Researcher: The target is a cytoplasmic protein from Gammaproteobacteria, or possibly one domain of it. Where does the 66-residue minibinder sit?

Target sequence: MTQIQELTYQLGQVNYEGHTFDCLPIHGEQEVLQVIVSELDAMPIFVTITDTQILCITYLCKQTEIQPKRIAELNKTMLELNVAMPLSSFAIVEDYYVVFGAMATSSSFNEVCKELITLASNAYDALEAIENYLV

Starting binder: MKRTRLSLKEQLIGVAYFLFEVPMGQKDREKFLNKEESYSPEEKAEIQAKIDKLAKDLIEEYEKAR

A model of the two together, with the target as the first chain:
């Protein structure tokens, strides 16, 4: 049983701080787990596990959705917001804006639950923060 | 804004870039620290082909699972 498979089973059994988790494993060469946090279900979170890290990511928008004249302003704002964002951060992957969190592969299950709930909450806040920047 | 405008397929394409960038990000960081040049056009084409295949595979597996 892979660590992703173990995580899938554990998340399916738990109510953590009033949230349940809807998990959909996406099988492939590299395993990905889609997680939807109850009551914070605006966007799925994608989880993958490497030798060293548990990585969680959710996708906000593409750069092409941002007002071109305000891209530099948005990028600076996201960097400034990162120091106040708990447990995850704004980032860019290719031409996507994301909320991204990383923890050690040895992290406890409770730490993973807290990361997921917090990332989901941050994603809601992120969508609100970027709304005025969208074309 | 209550939810992303990105389709699930667009998100999985993003995940393919992310999954590839974890190992490639380490290589890029080493190039930066050693003051090496960026990837050649041939290397970029190979990287893109791997990402495209990964994205296709992720989308197919998602459709099987949903």
């Amino acid at each position: 049983m892979t660590q992703i498979q173990e995580l899938t089973y554990q998340l399916g059994q738990v109510n953590y701080e009033g949230h349940t988790f809807d998990c959909l494993p996406i099988h492939g060469e590299q395993e990905v787990l889609q997680v939807i946090v109850s009551e914070l279900d605006a966007m799925p979170i994608f989880v993958t596990i490497t030798d060293t890290q548990i990585l969680c990511i959710t996708y906000l928008c593409k750069q092409t959705e941002i007002q071109p004249k305000r891209i530099a302003e948005l990028n600076k704002t996201m960097l400034e917001l990162n120091v106040a964002m708990p447990l995850s951060s704004f980032a860019i992957v290719e031409d996507y804006y994301v909320v991204f969190g990383a923890m050690a592969t040895s992290s406890s299950f409770n730490e993973v639950c807290k990361e997921l709930i917090t990332l989901a909450s941050n994603a809601y806040d992120a969508l609100e923060a970027i709304e005025n920047y969208l074309v | 804004m209550k939810r992303t405008r990105l389709s699930l397929k667009e998100q999985l394409i993003g995940v393919a870039y992310f999954l590839f960038e974890v190992p490639m990000g380490q290589k890029d960081r080493e190039k930066f620290l050693n003051k090496e040049e960026s990837y050649s056009p041939e290397e970029k084409a190979e990287i893109q082909a791997k990402i495209d295949k990964l994205a296709k595979d992720l989308i197919e597996e998602y459709e099987k699972a949903r």

Modeller: Its first helix lies across the target's strands, over a hydrophobic patch that includes Val32, Phe46, Leu55, Ile57 and Tyr59. Its N-terminal loop reaches toward target Glu131, and its third helix covers target Leu24 and Ile26. All structures and outcomes here are model predictions, not experimental findings.

Researcher: The first step changes the binder's N-terminal loop with Arg3Phe and Leu6Asp. What happens?

Modeller: A large predicted loss, so both are dropped. Arg3 originally rests against target Ala42, and Leu6 sits among target Tyr59, Cys61, Lys62 and Tyr96. The variant cannot be placed reliably. Burying a carboxylate in leucine's place is plausibly costly, but neither change is tested alone.

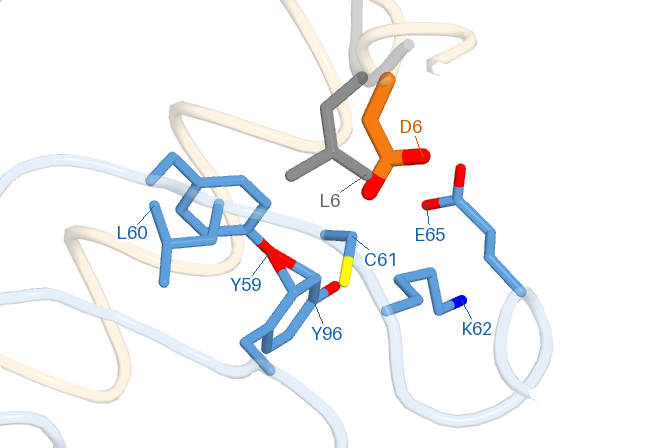
Leu6Asp near target Tyr59, Cys61 and Tyr96, with the old side chain gray, the new one orange and target residues blue. These views use one predicted model apiece and draw its polar contacts as dashes; only those that persist from model to model count as bonds in the text.

Researcher: What about Arg3Tyr, Phe18Leu, Glu61Tyr and Tyr62Asn?

Modeller: Predicted stability hardly moves, and the starting design remains the current lead. In helix 1, Leu18 keeps target Ile57 and Phe100 but no longer reaches Leu55 or Val93. In helix 3, Asn62 gives up most of tyrosine's packing, while the new tyrosines keep their predecessors' partners. A new salt bridge from binder Lys35 to target Glu94 may offset the lost contacts.

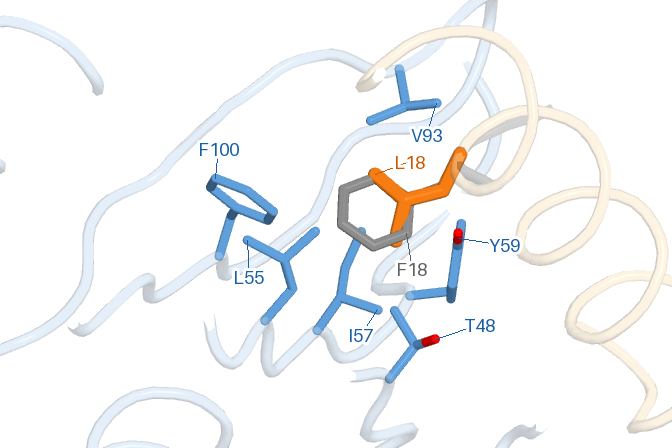
Phe18Leu with target Leu55, Ile57, Val93 and Phe100.

Researcher: And Leu8Arg alone, in helix 1?

Modeller: That is predicted to stabilize the complex, and it becomes the current lead. Leucine lies against target Phe46, whereas arginine hydrogen-bonds to target Gln34 and leans on Pro44. This spot seems to suit a long side chain that can pack with its stem and bond with its polar tip.

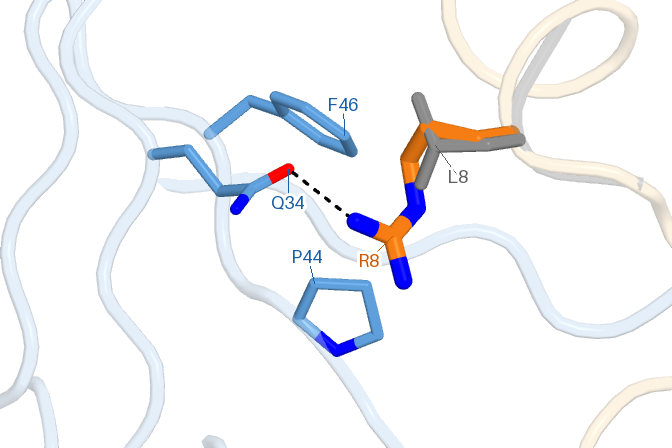
Leu8Arg with target Gln34, Pro44 and Phe46.

Researcher: How do Arg3Glu and Leu19Tyr fare?

Modeller: They are predicted to destabilize the complex strongly and are discarded. Position 3 only grazes the target either way. In helix 1, Leu19 fits against target Gln30, Val32 and Thr48; tyrosine hydrogen-bonds to Gln30 but leaves the other two, and binder Val22 loses target Leu55. The ring may fit poorly, though Glu3 could contribute.

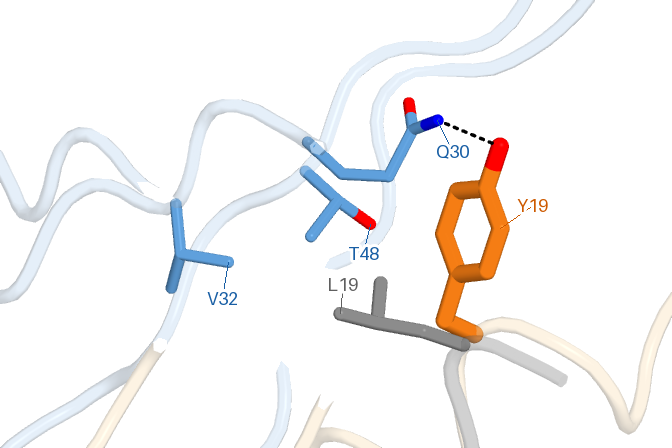
Leu19Tyr with target Gln30, Val32 and Thr48.

Researcher: What comes of Phe20Ile and Phe32Tyr?

Modeller: A predicted gain, and both join the current lead. Neither phenylalanine has a lasting target contact. Afterward, Ile20 in helix 1 just brushes target Gln30, and Tyr32 in helix 2 still has no steady partner. Packing against target Val32 and Leu55 actually thins, so the contacts don't explain the gain.

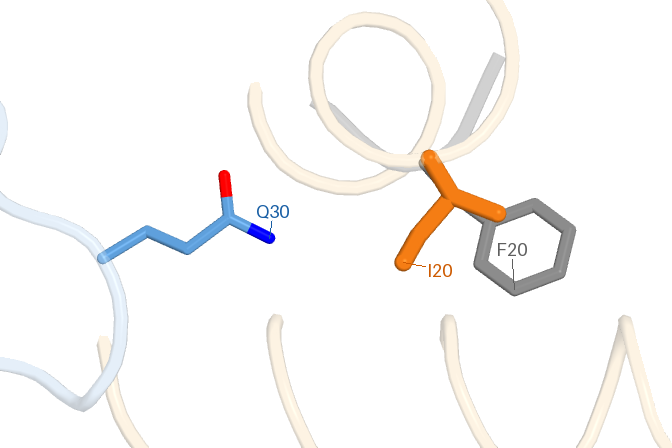
Phe20Ile beside target Gln30.

Researcher: And Glu61Gln, in helix 3?

Modeller: The prediction is essentially level, so it isn't kept. Glutamine retains target His27 and adds Ile26, while binder Lys2 loses its salt bridge to target Glu131. A charge at position 61 appears unnecessary.

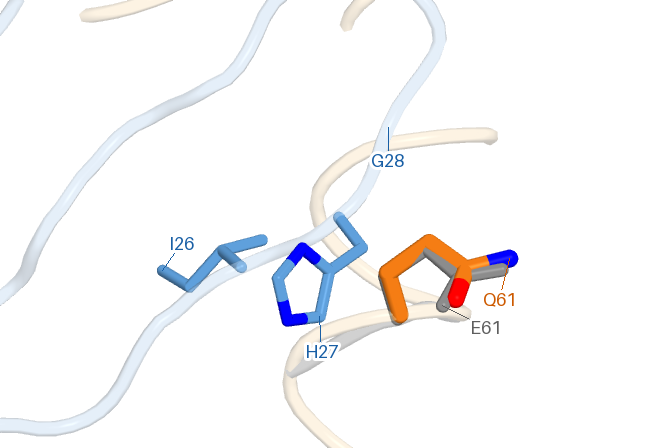
Glu61Gln with target Ile26, His27 and Gly28.

Researcher: What does Met1Ser do?

Modeller: It makes no appreciable predicted difference, and methionine stays. Serine gives up methionine's contact with target Tyr124, and the binder's Lys2 salt bridge goes too. These contacts at the chain's tip apparently matter little.

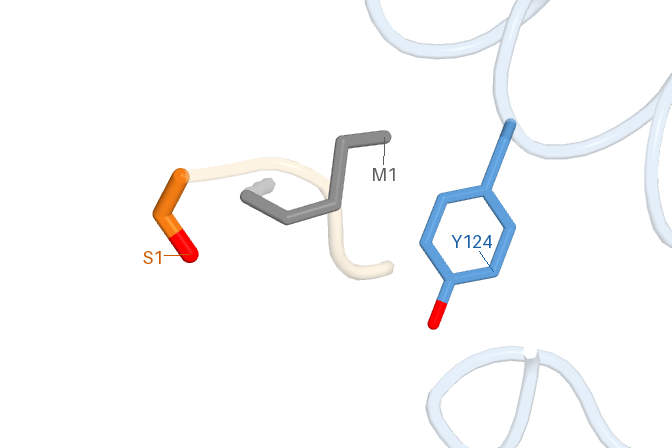
Met1Ser beside target Tyr124.

Researcher: How about Lys2Glu with Leu6Phe?

Modeller: The pair brings a large predicted loss and is rejected. Reversing the charge at position 2 removes the salt bridge to target Glu131. Phe6 keeps leucine's neighbours, target Tyr59, Cys61 and Tyr96, but hydrogen bonds from binder Thr4 to target Leu60 and binder Glu10 to target Tyr96 disappear. Since losing the salt bridge is harmless in earlier steps, the ring may be displacing the loop, or the new negative charge may be unwelcome.

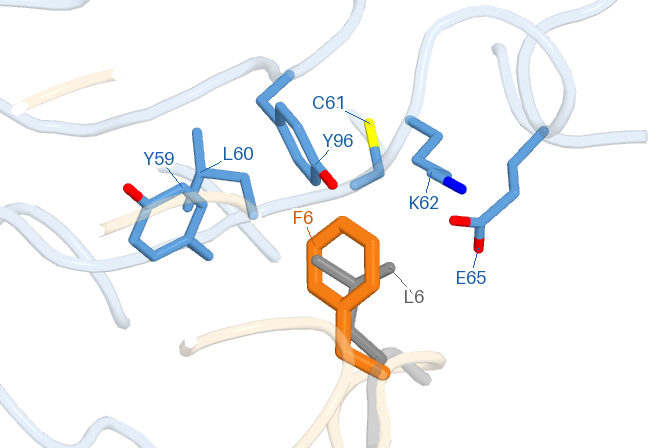
Leu6Phe with target Tyr59, Leu60, Cys61 and Tyr96.

Researcher: And Leu6Phe paired with Leu19His?

Modeller: This is also predicted to destabilize the complex severely, so the current lead stands. No dependable arrangement emerges to show new contacts. Both leucines normally nestle against the target, Leu6 by its Tyr59 and Leu19 by its Thr48, and rigid rings may fit those spaces badly.

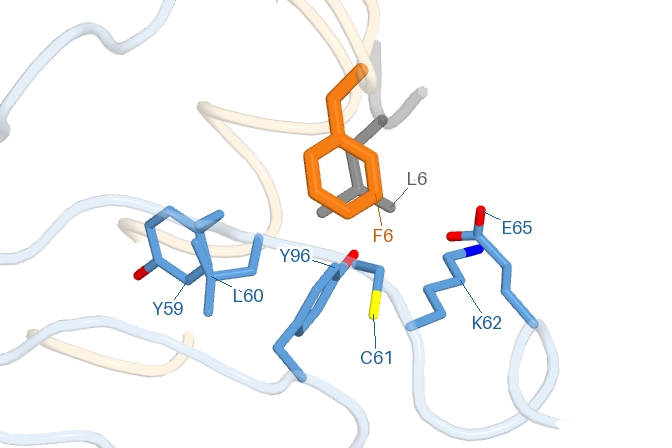
Leu6Phe among target Tyr59, Cys61, Lys62 and Tyr96.

Researcher: What follows from Gly14Val, Val22Trp, Leu58Val and Ala65Ser?

Modeller: A heavy predicted loss, and none is kept. The binder's placement is again uncertain. In the current lead, Gly14's backbone hydrogen-bonds to target Tyr59, an approach that valine could obstruct. Tryptophan adds bulk near target Leu55, while the helix 3 changes could weaken hydrophobic packing on target Val32 and Leu24. Their effects can't be separated.

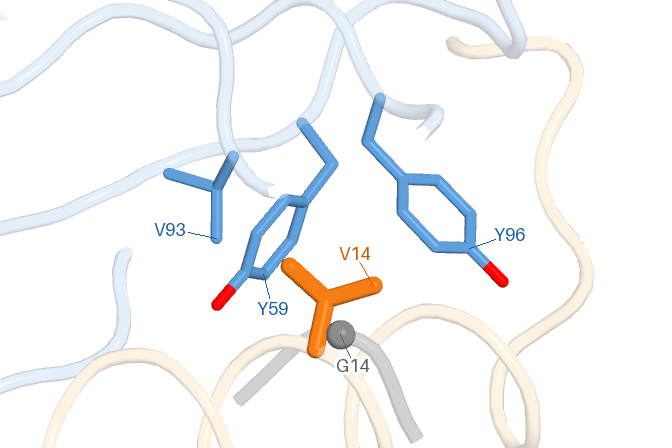
Gly14Val with target Tyr59, Val93 and Tyr96.

Researcher: What about Pro23Ser, Met24Leu, Glu36Asp and Glu61Gln?

Modeller: Together they are predicted to stabilize the complex, and all four enter the current lead. The first three positions have no lasting target contact before or after, and position 61 stays against target His27. Binder Met1 now engages target Leu127 and Glu131 as Lys2 lets go, and binder Glu21 no longer crowds the like-charged target Glu94. Removing proline may relax helix 1, but no variant isolates that change.

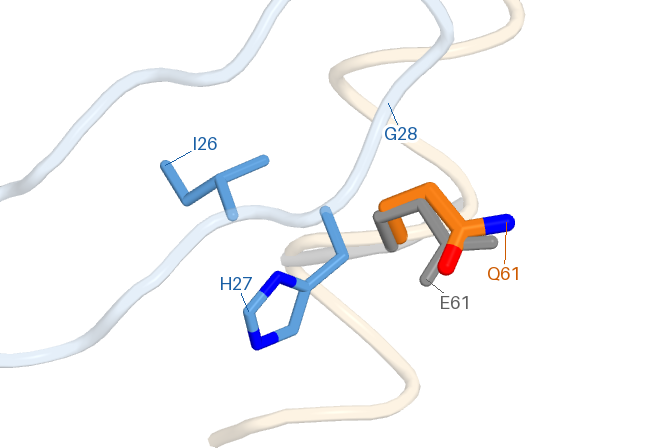
Glu61Gln beside target Ile26, His27 and Gly28.

Researcher: And Leu19Phe, Gln26Arg, Asp57Ser and Arg66Phe?

Modeller: Predicted stability falls sharply, and the set is dropped. Phe19 touches more of the target than leucine does, including Phe46 and Ile57, and Phe66 settles on target Leu24. However, the hydrogen bonds from binder Gln26 to target Thr50 and binder Asp57 to the backbone of target Glu29 are gone. Those losses, or crowding by Phe19, may outweigh the extra packing.

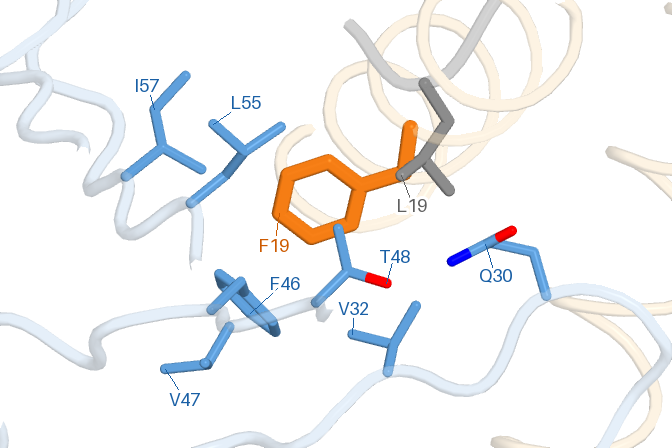
Leu19Phe with target Val32, Phe46, Thr48 and Ile57.

Researcher: How does Val22Ile do, in helix 1?

Modeller: It is predicted to be about neutral, so valine remains. Either branched side chain rests on target Leu55, although with isoleucine binder Gln26 loses target Thr50. The extra carbon seems to offer no net benefit.

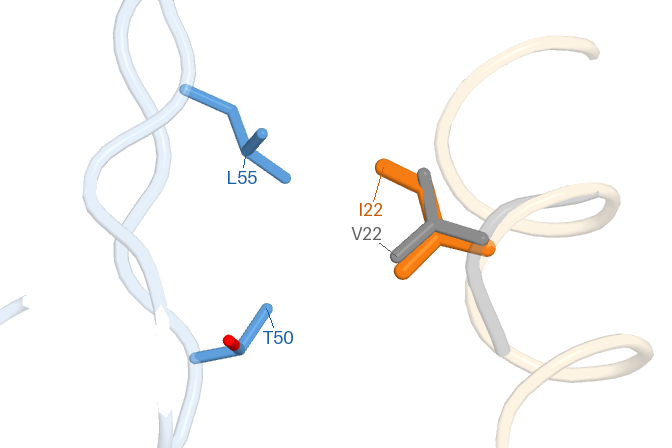
Val22Ile with target Thr50 and Leu55.

Researcher: What of Val15Phe and Asp57Glu?

Modeller: A predicted loss, and neither carries forward. In helix 1, Phe15 keeps valine's contacts and adds target Thr48 and Ile57, but binder Arg8 leaves target Phe46 and binder Gln26 leaves target Thr50. Glu57 keeps aspartate's hydrogen bond while bringing its charge close to target Glu29. Crowding, repulsion or both could be responsible.

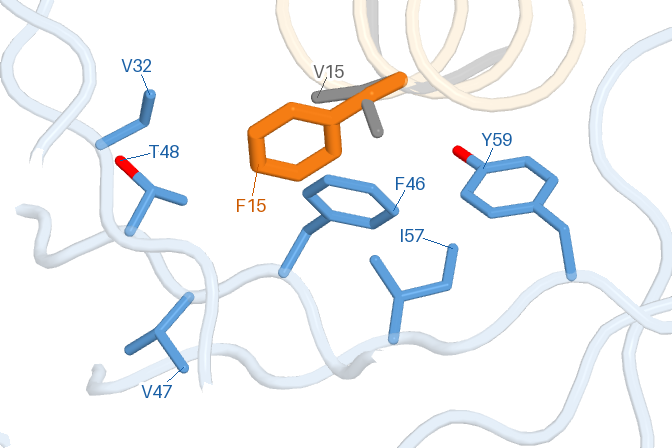
Val15Phe with target Val32, Phe46, Thr48, Ile57 and Tyr59.

Researcher: And Leu19Gln by itself?

Modeller: It is predicted to destabilize the complex, so leucine stays. Glutamine still meets target Gln30 and trades packing on Thr48 for a hydrogen bond. Meanwhile, binder Val15 loses target Val32 and binder Gln26 loses target Thr50. This isolated change suggests that leucine's nonpolar fit is worth more here than a polar bond.

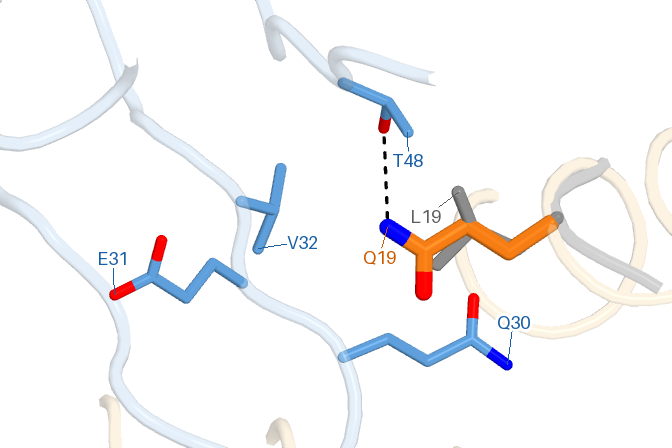
Leu19Gln with target Gln30, Val32 and Thr48.

Researcher: What happens with Ser38Gly and Gln61Glu?

Modeller: Neither gain nor loss is predicted, and the current lead holds. Loop position 38 has no steady target partner in either form. Glu61 keeps target His27 and adds Ile26, again suggesting that acid and amide serve equally well.

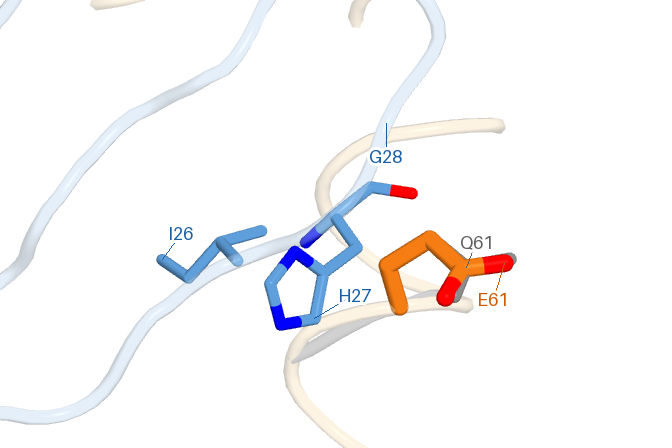
Gln61Glu with target Ile26, His27 and Gly28.

Researcher: And Ser23Ile, Tyr39Leu, Asp57Glu and Gln61Glu?

Modeller: This step gives a predicted loss and is set aside. Positions 23 and 39 remain off the interface, and Glu61 again adds target Ile26. Glu57 once more brings its charge near target Glu29. Repulsion would fit both steps containing Asp57Glu, though neither tests it alone.

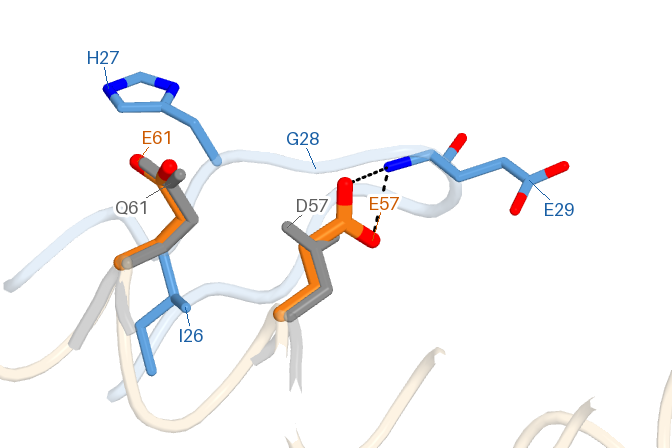
Asp57Glu and Gln61Glu with target Ile26, His27, Gly28 and Glu29.

Researcher: Which design comes out best overall?

Modeller: The one carrying Leu8Arg, Phe20Ile, Pro23Ser, Met24Leu, Phe32Tyr, Glu36Asp and Glu61Gln. It shows a large predicted gain over the start, with a confidently modelled interface.

Final binder: MKRTRLSRKEQLIGVAYFLIEVSLGQKDREKYLNKDESYSPEEKAEIQAKIDKLAKDLIEQYEKAR

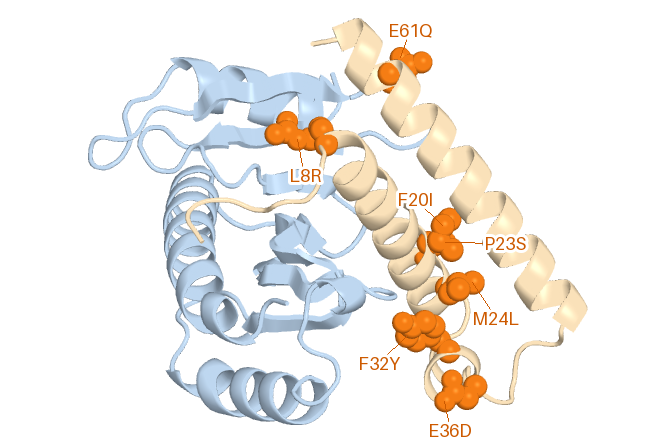
The final complex, with the target pale blue, the binder pale orange and side chains that differ from the start as orange spheres.

Researcher: So what does this target want from a binder?

Modeller: The predictions favor a hydrophobic helix face over the target's strands, built from binder Leu12, Val15, Phe18, Leu19 and Val22, with Gly14 close to target Tyr59. Binder Leu6 anchors the loop, and Leu58, Tyr62 and Ala65 supply helix 3's packing. Around that core they favor polar side chains: most clearly Arg8 reaching target Gln34, and more tentatively Gln26 at target Thr50 and a short Asp57 at target Glu29's backbone. Binder positions 1 and 61 are tolerant, and positions outside the interface are worth varying.

They disfavor glutamine at binder position 19. From combined changes only, they also caution against rings at 6, 15 and 19, an acid at 6, added bulk at 14 and a longer acid at 57.